Interface mutations in a minibinder against a Bacillota carbohydrate-binding protein

The target was a carbohydrate-binding protein from a Bacillota bacterium, possibly a single domain of it. Its site combined a leucine-rich N-terminal helix and adjoining loop with a group of strands presenting polar, acidic and some nonpolar side chains.

Target sequence: MNNFLKNLLGLNTNDQEFGTFDEATSWEPTSPRPEDTLNIQYQGILKASGAGEIFVHYGFDSWNRAVNTQKMDRLPDGSFSTAIKVERAHEMNLCFKDSADHWDNNNGHNWNLSLQ

Starting design, a helical minibinder of 93 residues: SNEEIFESLLEQLKLPRRVKKKARKLRRQALAAGYPNSVVIAIVRAGKRNVDQGKLSKKKLKAYRKYLEDNGLEDDVVDAIIDFVDALIDDAN

All structures and changes in binding were computed by a model, not measured. Each step mutated the reference, meaning the best design so far, and was compared with it. Mutations always refer to the binder.

1. Tyr67Lys, in helix 4, left predicted binding about the same. The tyrosine had rested against target Asn7 and Gly10 and hydrogen-bonded to the Asn7 backbone, whereas lysine kept only the Gly10 contact. The ring and its hydrogen bond therefore seemed to contribute little. The starting design remained the reference.

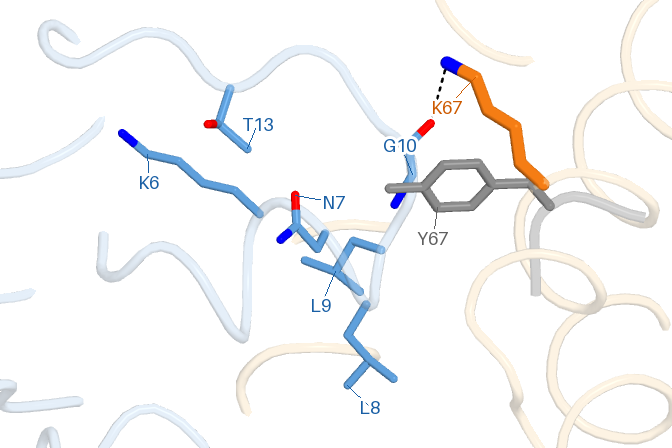
Tyr67Lys, with the old side chain in gray, the new one in orange and target residues, including Asn7 and Gly10, in blue. Each close-up shows one of several predicted models, with close polar atoms joined by dashes; the description keeps to bonds found in a majority of the models.

2. With Gln12Met, Tyr64Ile, Leu68Pro and Leu73Val, the design was predicted to bind far more weakly. Binder Gln12 had hydrogen-bonded to the target Thr37 backbone, while binder Tyr64 and Leu73 had covered target Leu11 and Leu8, respectively. The variant could not be placed reliably, leaving its contacts unknown. Methionine cannot replace that hydrogen bond, and proline may have disrupted helix 4, but neither effect was isolated.

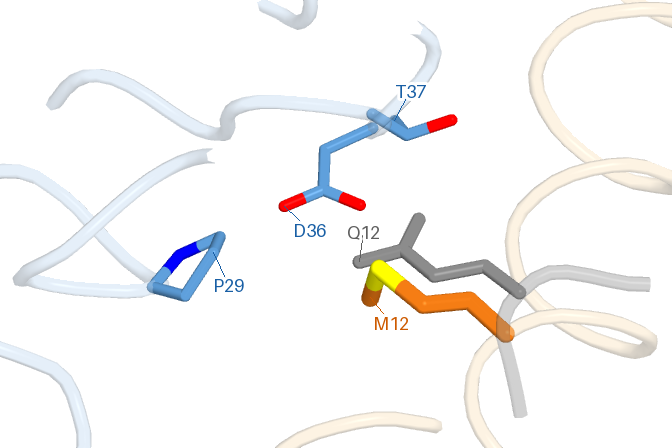
Gln12Met beside target Pro29, Asp36 and Thr37.

3. Val39Asp, Ile41Val, Arg49Lys and Tyr67Phe together gave much weaker predicted binding. In the reference, the original side chains met target Leu5, Thr37, Glu28 and Asn7, respectively, with binder Arg49 forming a salt bridge. No dependable complex emerged for the variant. Placing a charged aspartate against a target leucine was one plausible cost.

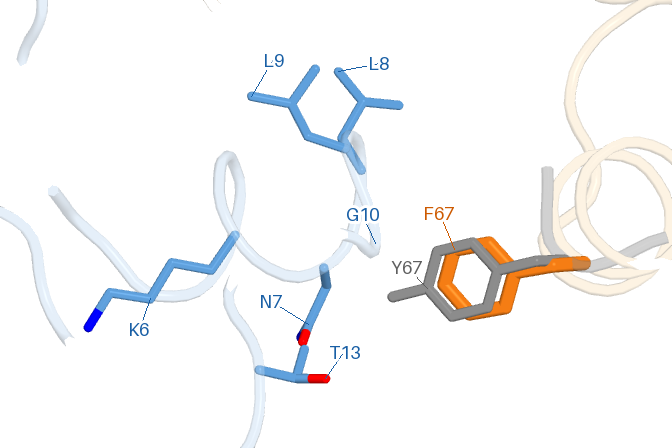
Tyr67Phe near target Asn7 and Gly10, with the variant superimposed on the reference pose.

4. The variant carrying Ser8His, Gln12Asn, Ala46Leu and Asn50Trp was predicted to bind more weakly. Histidine added packing against target Glu35 and Lys85, leucine reached target Met1, and tryptophan lay against target Leu9 and Leu11. However, the shorter Asn12 of the binder bonded to the backbone of target Glu35 instead of Thr37, and binder Ile5 also stopped packing against that threonine. These losses may have outweighed the added packing.

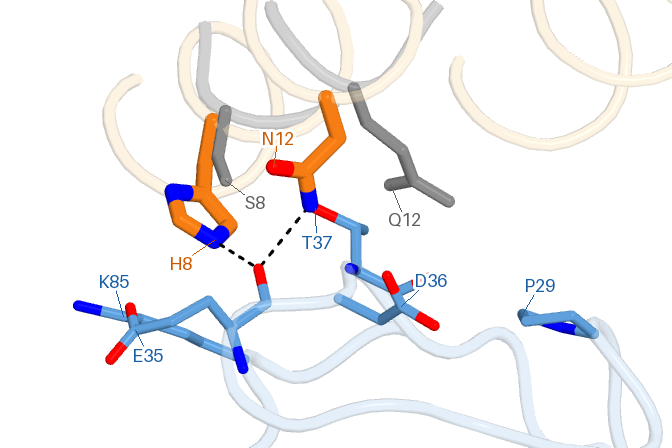
Ser8His and Gln12Asn with target Glu35, Asp36, Thr37 and Lys85.

5. Ile5Gly, Ile41Val, Arg45Lys and Tyr67Arg sharply weakened predicted binding. Glycine gave up the contacts with target Thr37 and Ala83, valine shifted from Thr37 to Ala83, and the new arginine touched only target Gly10. Lysine kept the hydrogen bonds at position 45 and formed a salt bridge with target Glu28. Binder Ser8 and Leu9 also lost their contacts, suggesting that helix 1 had loosened despite gains elsewhere.

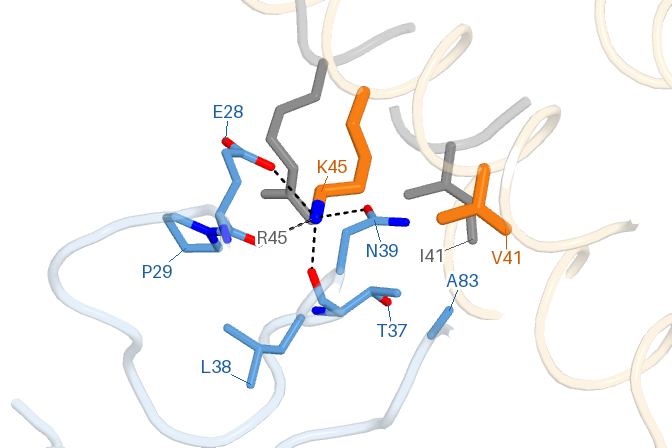
Arg45Lys and Ile41Val facing target Glu28, Thr37, Asn39 and Ala83.

6. With Leu9Phe, Gln12Glu, Ala42Gln and Gln53Arg, the design was predicted to bind more tightly and became the reference. Glutamate hydrogen-bonded to both the backbone and side chain of target Thr37, although it sat near the like charge of target Asp36. Phenylalanine kept the packing against Thr37. Glutamine filled space beside target Leu9 and Asn39 that alanine had scarcely reached, while arginine only grazed target Asp15. Binder Ser8 switched its hydrogen bond from target Glu35 to Lys85. The new bond and fuller packing may have offset two lost backbone hydrogen bonds to Thr37, but no single mutation could be credited.

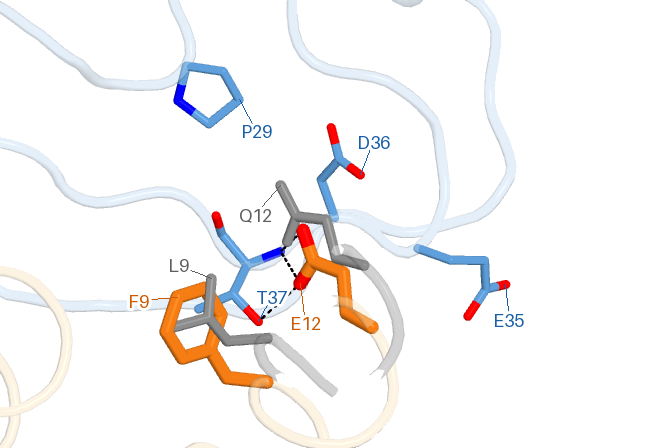
Gln12Glu and Leu9Phe alongside target Glu35, Asp36 and Thr37.

7. Ala46Ile and Asn50Gln, both in helix 3, tightened predicted binding and were carried forward. Alanine had contacted only target Leu9, whereas isoleucine spanned target Leu5 and Leu9. Position 50 remained at the fringe of target Leu11. Binder Pro36 and Val39 also gained contact with target Leu75, and binder Gln42 with target Leu5. A larger hydrophobic side chain plausibly suited the leucine-rich helix, although the two mutations were not tested separately.

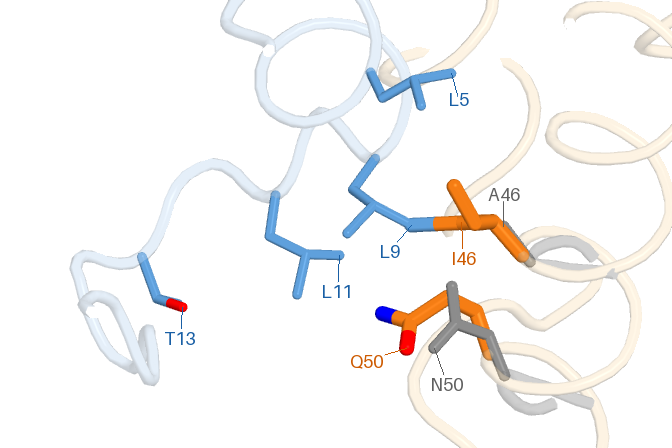
Ala46Ile and Asn50Gln opposite target Leu5, Leu9 and Leu11.

8. The single mutant Ile5Leu was predicted to bind more tightly, and it replaced the reference. At this helix 1 position, leucine retained the contacts with target Thr37 and Ala83 and extended to Ile84 and Lys85. Because the two side chains are equal in size, moving the branch farther from the backbone probably improved the fit against the strands. A salt bridge also appeared between binder Arg53 and target Glu17.

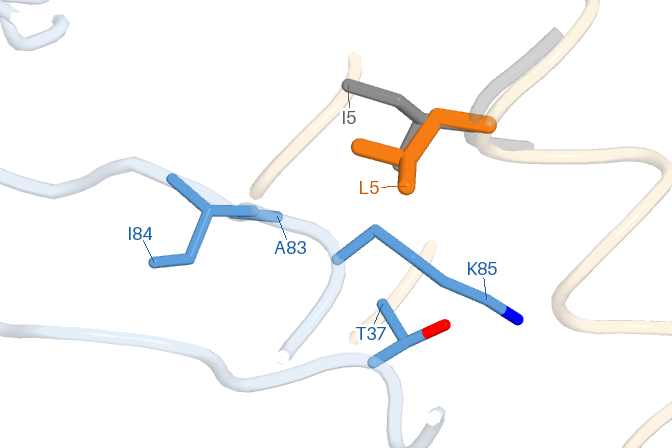
Ile5Leu among target Thr37, Ala83, Ile84 and Lys85.

9. Tyr67Phe made no appreciable difference to predicted binding and was not retained. The ring still lay against target Leu9 and Gly10, but the hydrogen bond to the target Asn7 backbone disappeared, as did one from binder Tyr64 to the target Leu9 backbone. As in step 1, the bond to Asn7 appeared dispensable.

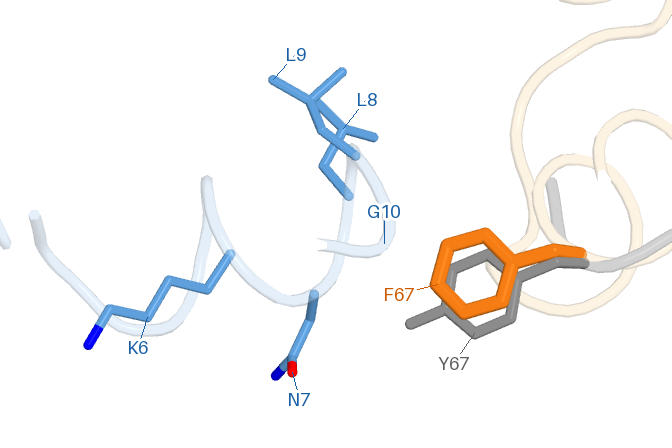
Tyr67Phe beside the target segment from Lys6 to Gly10.

10. Combining Pro36Thr, Val39Glu, Gln50Arg and Tyr67Ser produced a design predicted to bind much more weakly. Threonine kept the proline's contact with target Asp73 but lost Leu75, and serine hardly reached target Gly10. Glutamate and arginine preserved contacts with target Leu75 and Leu11, respectively, but set charges against these nonpolar side chains. Binder Ser38 lost its hydrogen bond to target Asp73, and binder Tyr64 its bond to target Leu9. Disturbance around the start of helix 3 may have contributed.

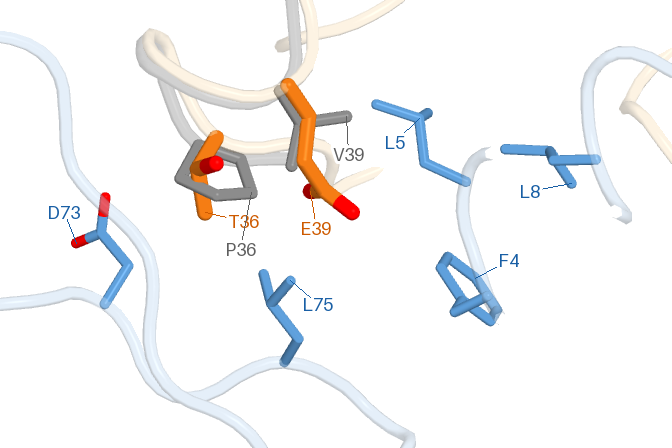
Val39Glu and Pro36Thr with target Leu5, Asp73 and Leu75.

11. After Ile41Thr and Gln50Trp, predicted binding fell steeply. Isoleucine had packed against target Thr37, which the smaller, polar threonine only brushed. Tryptophan lost the glutamine's contact with target Leu11 and found no firm replacement. A hydrogen bond from binder Gln42 to target Glu28 also vanished. Poorer packing at either position could have been responsible.

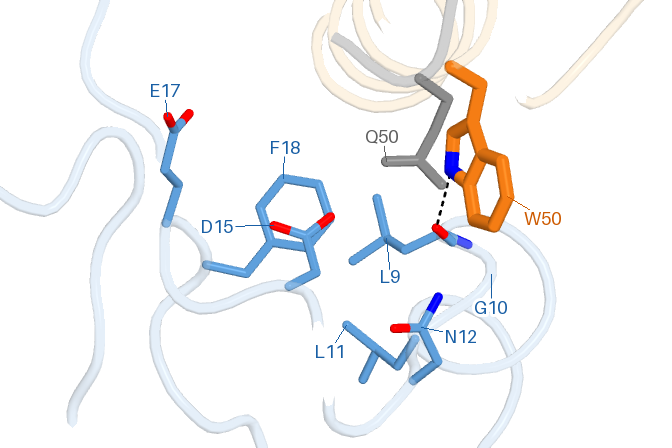
Gln50Trp near target Leu9, Gly10, Leu11 and Asn12.

12. The double mutant Ser38Tyr and Arg49Phe was predicted to bind far more weakly. The serine had hydrogen-bonded to target Asp73 and Ser81 and, through its backbone, to Asn39. The arginine had paired with target Glu28 while lying against Glu17 and Phe18. The variant's placement was uncertain, but tyrosine was probably too bulky for the serine's polar niche, and phenylalanine could not form the salt bridge.

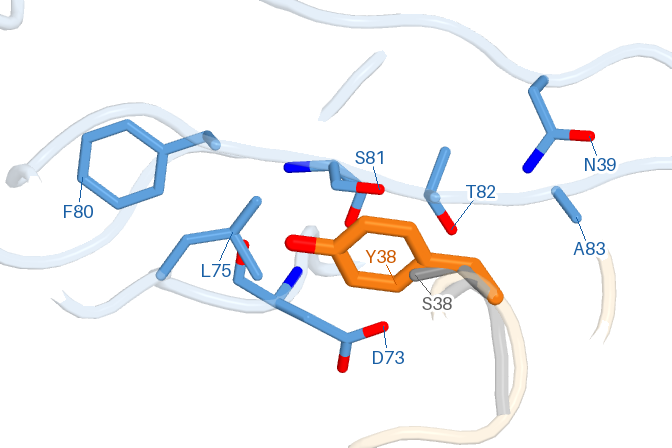
Ser38Tyr near target Asn39, Asp73 and Ser81, with the variant overlaid on the reference pose.

13. Pro36Arg, Ser38Ile, Arg53Gln and Leu68Pro greatly reduced predicted binding. The original side chains had engaged target Leu75, Ser81, Glu17 and Leu9, respectively, among other residues, and no trustworthy arrangement was found for their replacements. Possible causes included loss of the serine hydroxyl, loss of the salt bridge to Glu17 and a proline within helix 4.

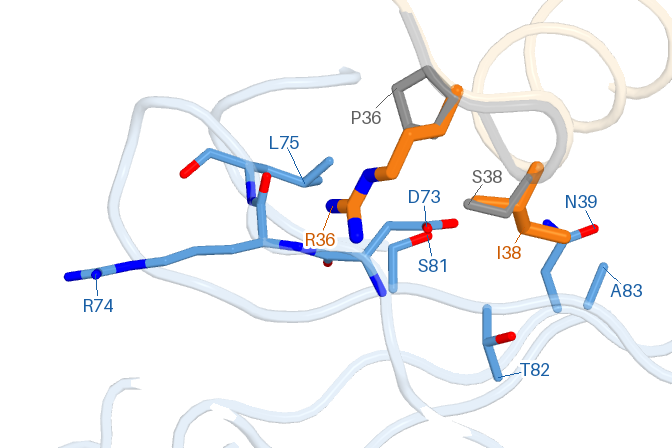
Ser38Ile and Pro36Arg near target Asp73, Leu75 and Ser81, with the variant placed on the reference pose.

14. With Glu12Ser, Gln42Glu, Arg45Lys and Arg49Ala, the binder was predicted to bind much more weakly. Serine lost the contacts with target Asp36 and Thr37, and alanine those with target Glu17, Phe18 and Glu28. The new glutamate bonded to target Asn39 but put a negative charge beside Glu28, where glutamine had made a hydrogen bond. Binder Arg53 also lost its salt bridge, and helix 1 lost contacts with target Ile84 and Lys85. Lysine paired with Glu28, apparently without making up for these losses.

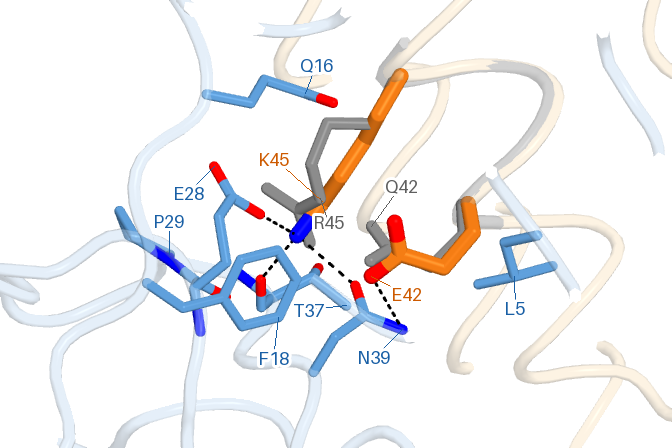
Gln42Glu and Arg45Lys facing target Glu28, Thr37 and Asn39.

15. Glu12Lys, Val39Ile, Ile41Thr and Leu68Phe led to far weaker predicted binding. In the reference, binder Glu12 and Ile41 both engaged target Thr37, while binder Val39 and Leu68 touched target Leu75 and Leu9, respectively. The new contacts could not be modelled with confidence. Although lysine might have complemented target Asp36, altering two partners of Thr37 may have cost more.

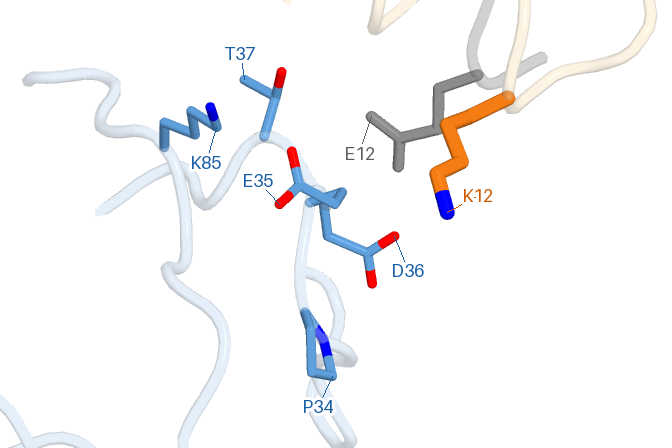
Glu12Lys beside target Glu35, Asp36 and Thr37.

16. Glu12Tyr alone yielded a design predicted to bind far more weakly. Glutamate had hydrogen-bonded to the backbone and side chain of target Thr37, and the tyrosine variant had no well-defined position on the target. This isolated position 12 as sensitive, probably because a bulky ring could not reproduce that hydrogen-bond geometry.

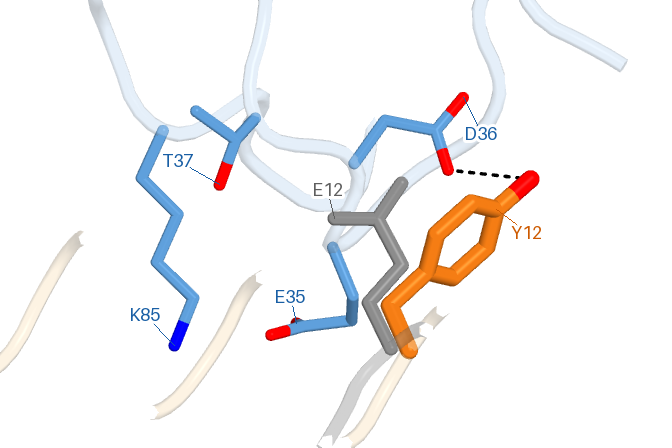
Glu12Tyr with target Glu35, Asp36, Thr37 and Lys85.

17. Ile46Met with Arg49Phe weakened predicted binding. Methionine kept the isoleucine's contacts with target Met1 and Leu9 but lost Leu11. Phenylalanine only skimmed target Thr13 and Asp15, giving up the arginine's packing and its salt bridge to target Glu28. The pair between binder Arg53 and target Glu17 also broke, so reduced charge complementarity was a likely contributor.

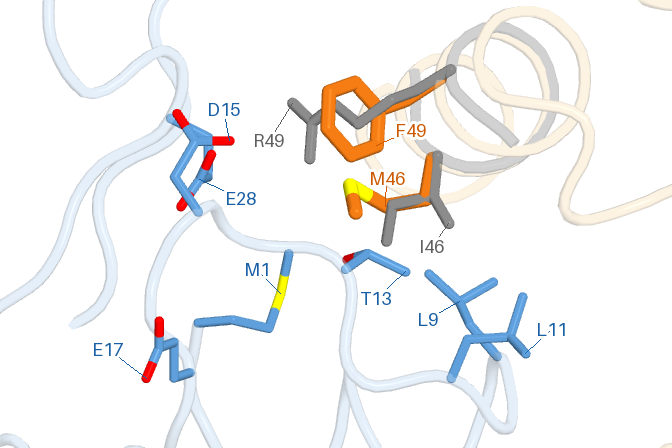
Ile46Met and Arg49Phe near target Met1, Leu9, Leu11, Glu17 and Glu28.

The best design was that of step 8, carrying Ile5Leu, Leu9Phe, Gln12Glu, Ala42Gln, Ala46Ile, Asn50Gln and Gln53Arg. It was predicted to bind far more tightly than the starting design, and its interface was modelled with confidence.

Final sequence: SNEELFESFLEELKLPRRVKKKARKLRRQALAAGYPNSVVIQIVRIGKRQVDRGKLSKKKLKAYRKYLEDNGLEDDVVDAIIDFVDALIDDAN

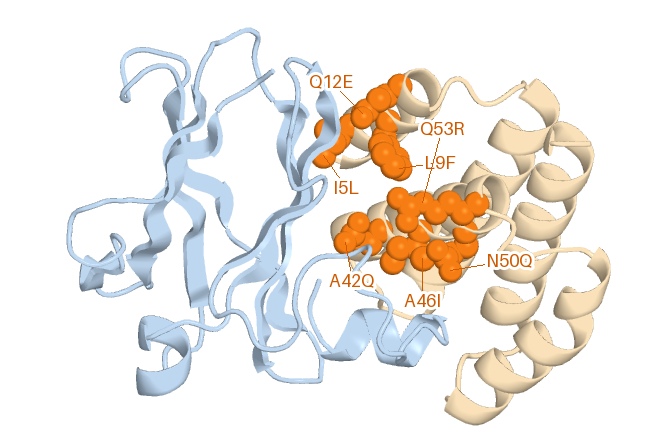
The final complex, with the target in pale blue, the binder in pale orange and side chains that differ from the start as orange spheres.

Overall, the predictions favored a binder that surrounded target Thr37, with hydrophobic side chains at binder positions 5, 9 and 41 and a hydrogen-bonding side chain of glutamate or glutamine length at 12. Single mutations gave the firmest evidence, favoring leucine over isoleucine at 5 and glutamate over tyrosine at 12.

Along helix 3, where the evidence came from combined mutations, they favored a small hydroxyl side chain at 38 for target Asp73 and Ser81, a nonpolar one at 39, a neutral amide at 42 and isoleucine at 46 against the target's N-terminal leucines. Arginines at 45, 49 and 53 complemented the acidic surface around target Glu28 and Glu17. Binder position 67 was more permissive, accepting lysine or phenylalanine.

The changes to avoid, as they accompanied weaker predicted binding, were those that stripped contacts from target Thr37, enlarged binder position 38, put an acid at 39 or 42, removed the positive charge at 49 or introduced proline into helix 4.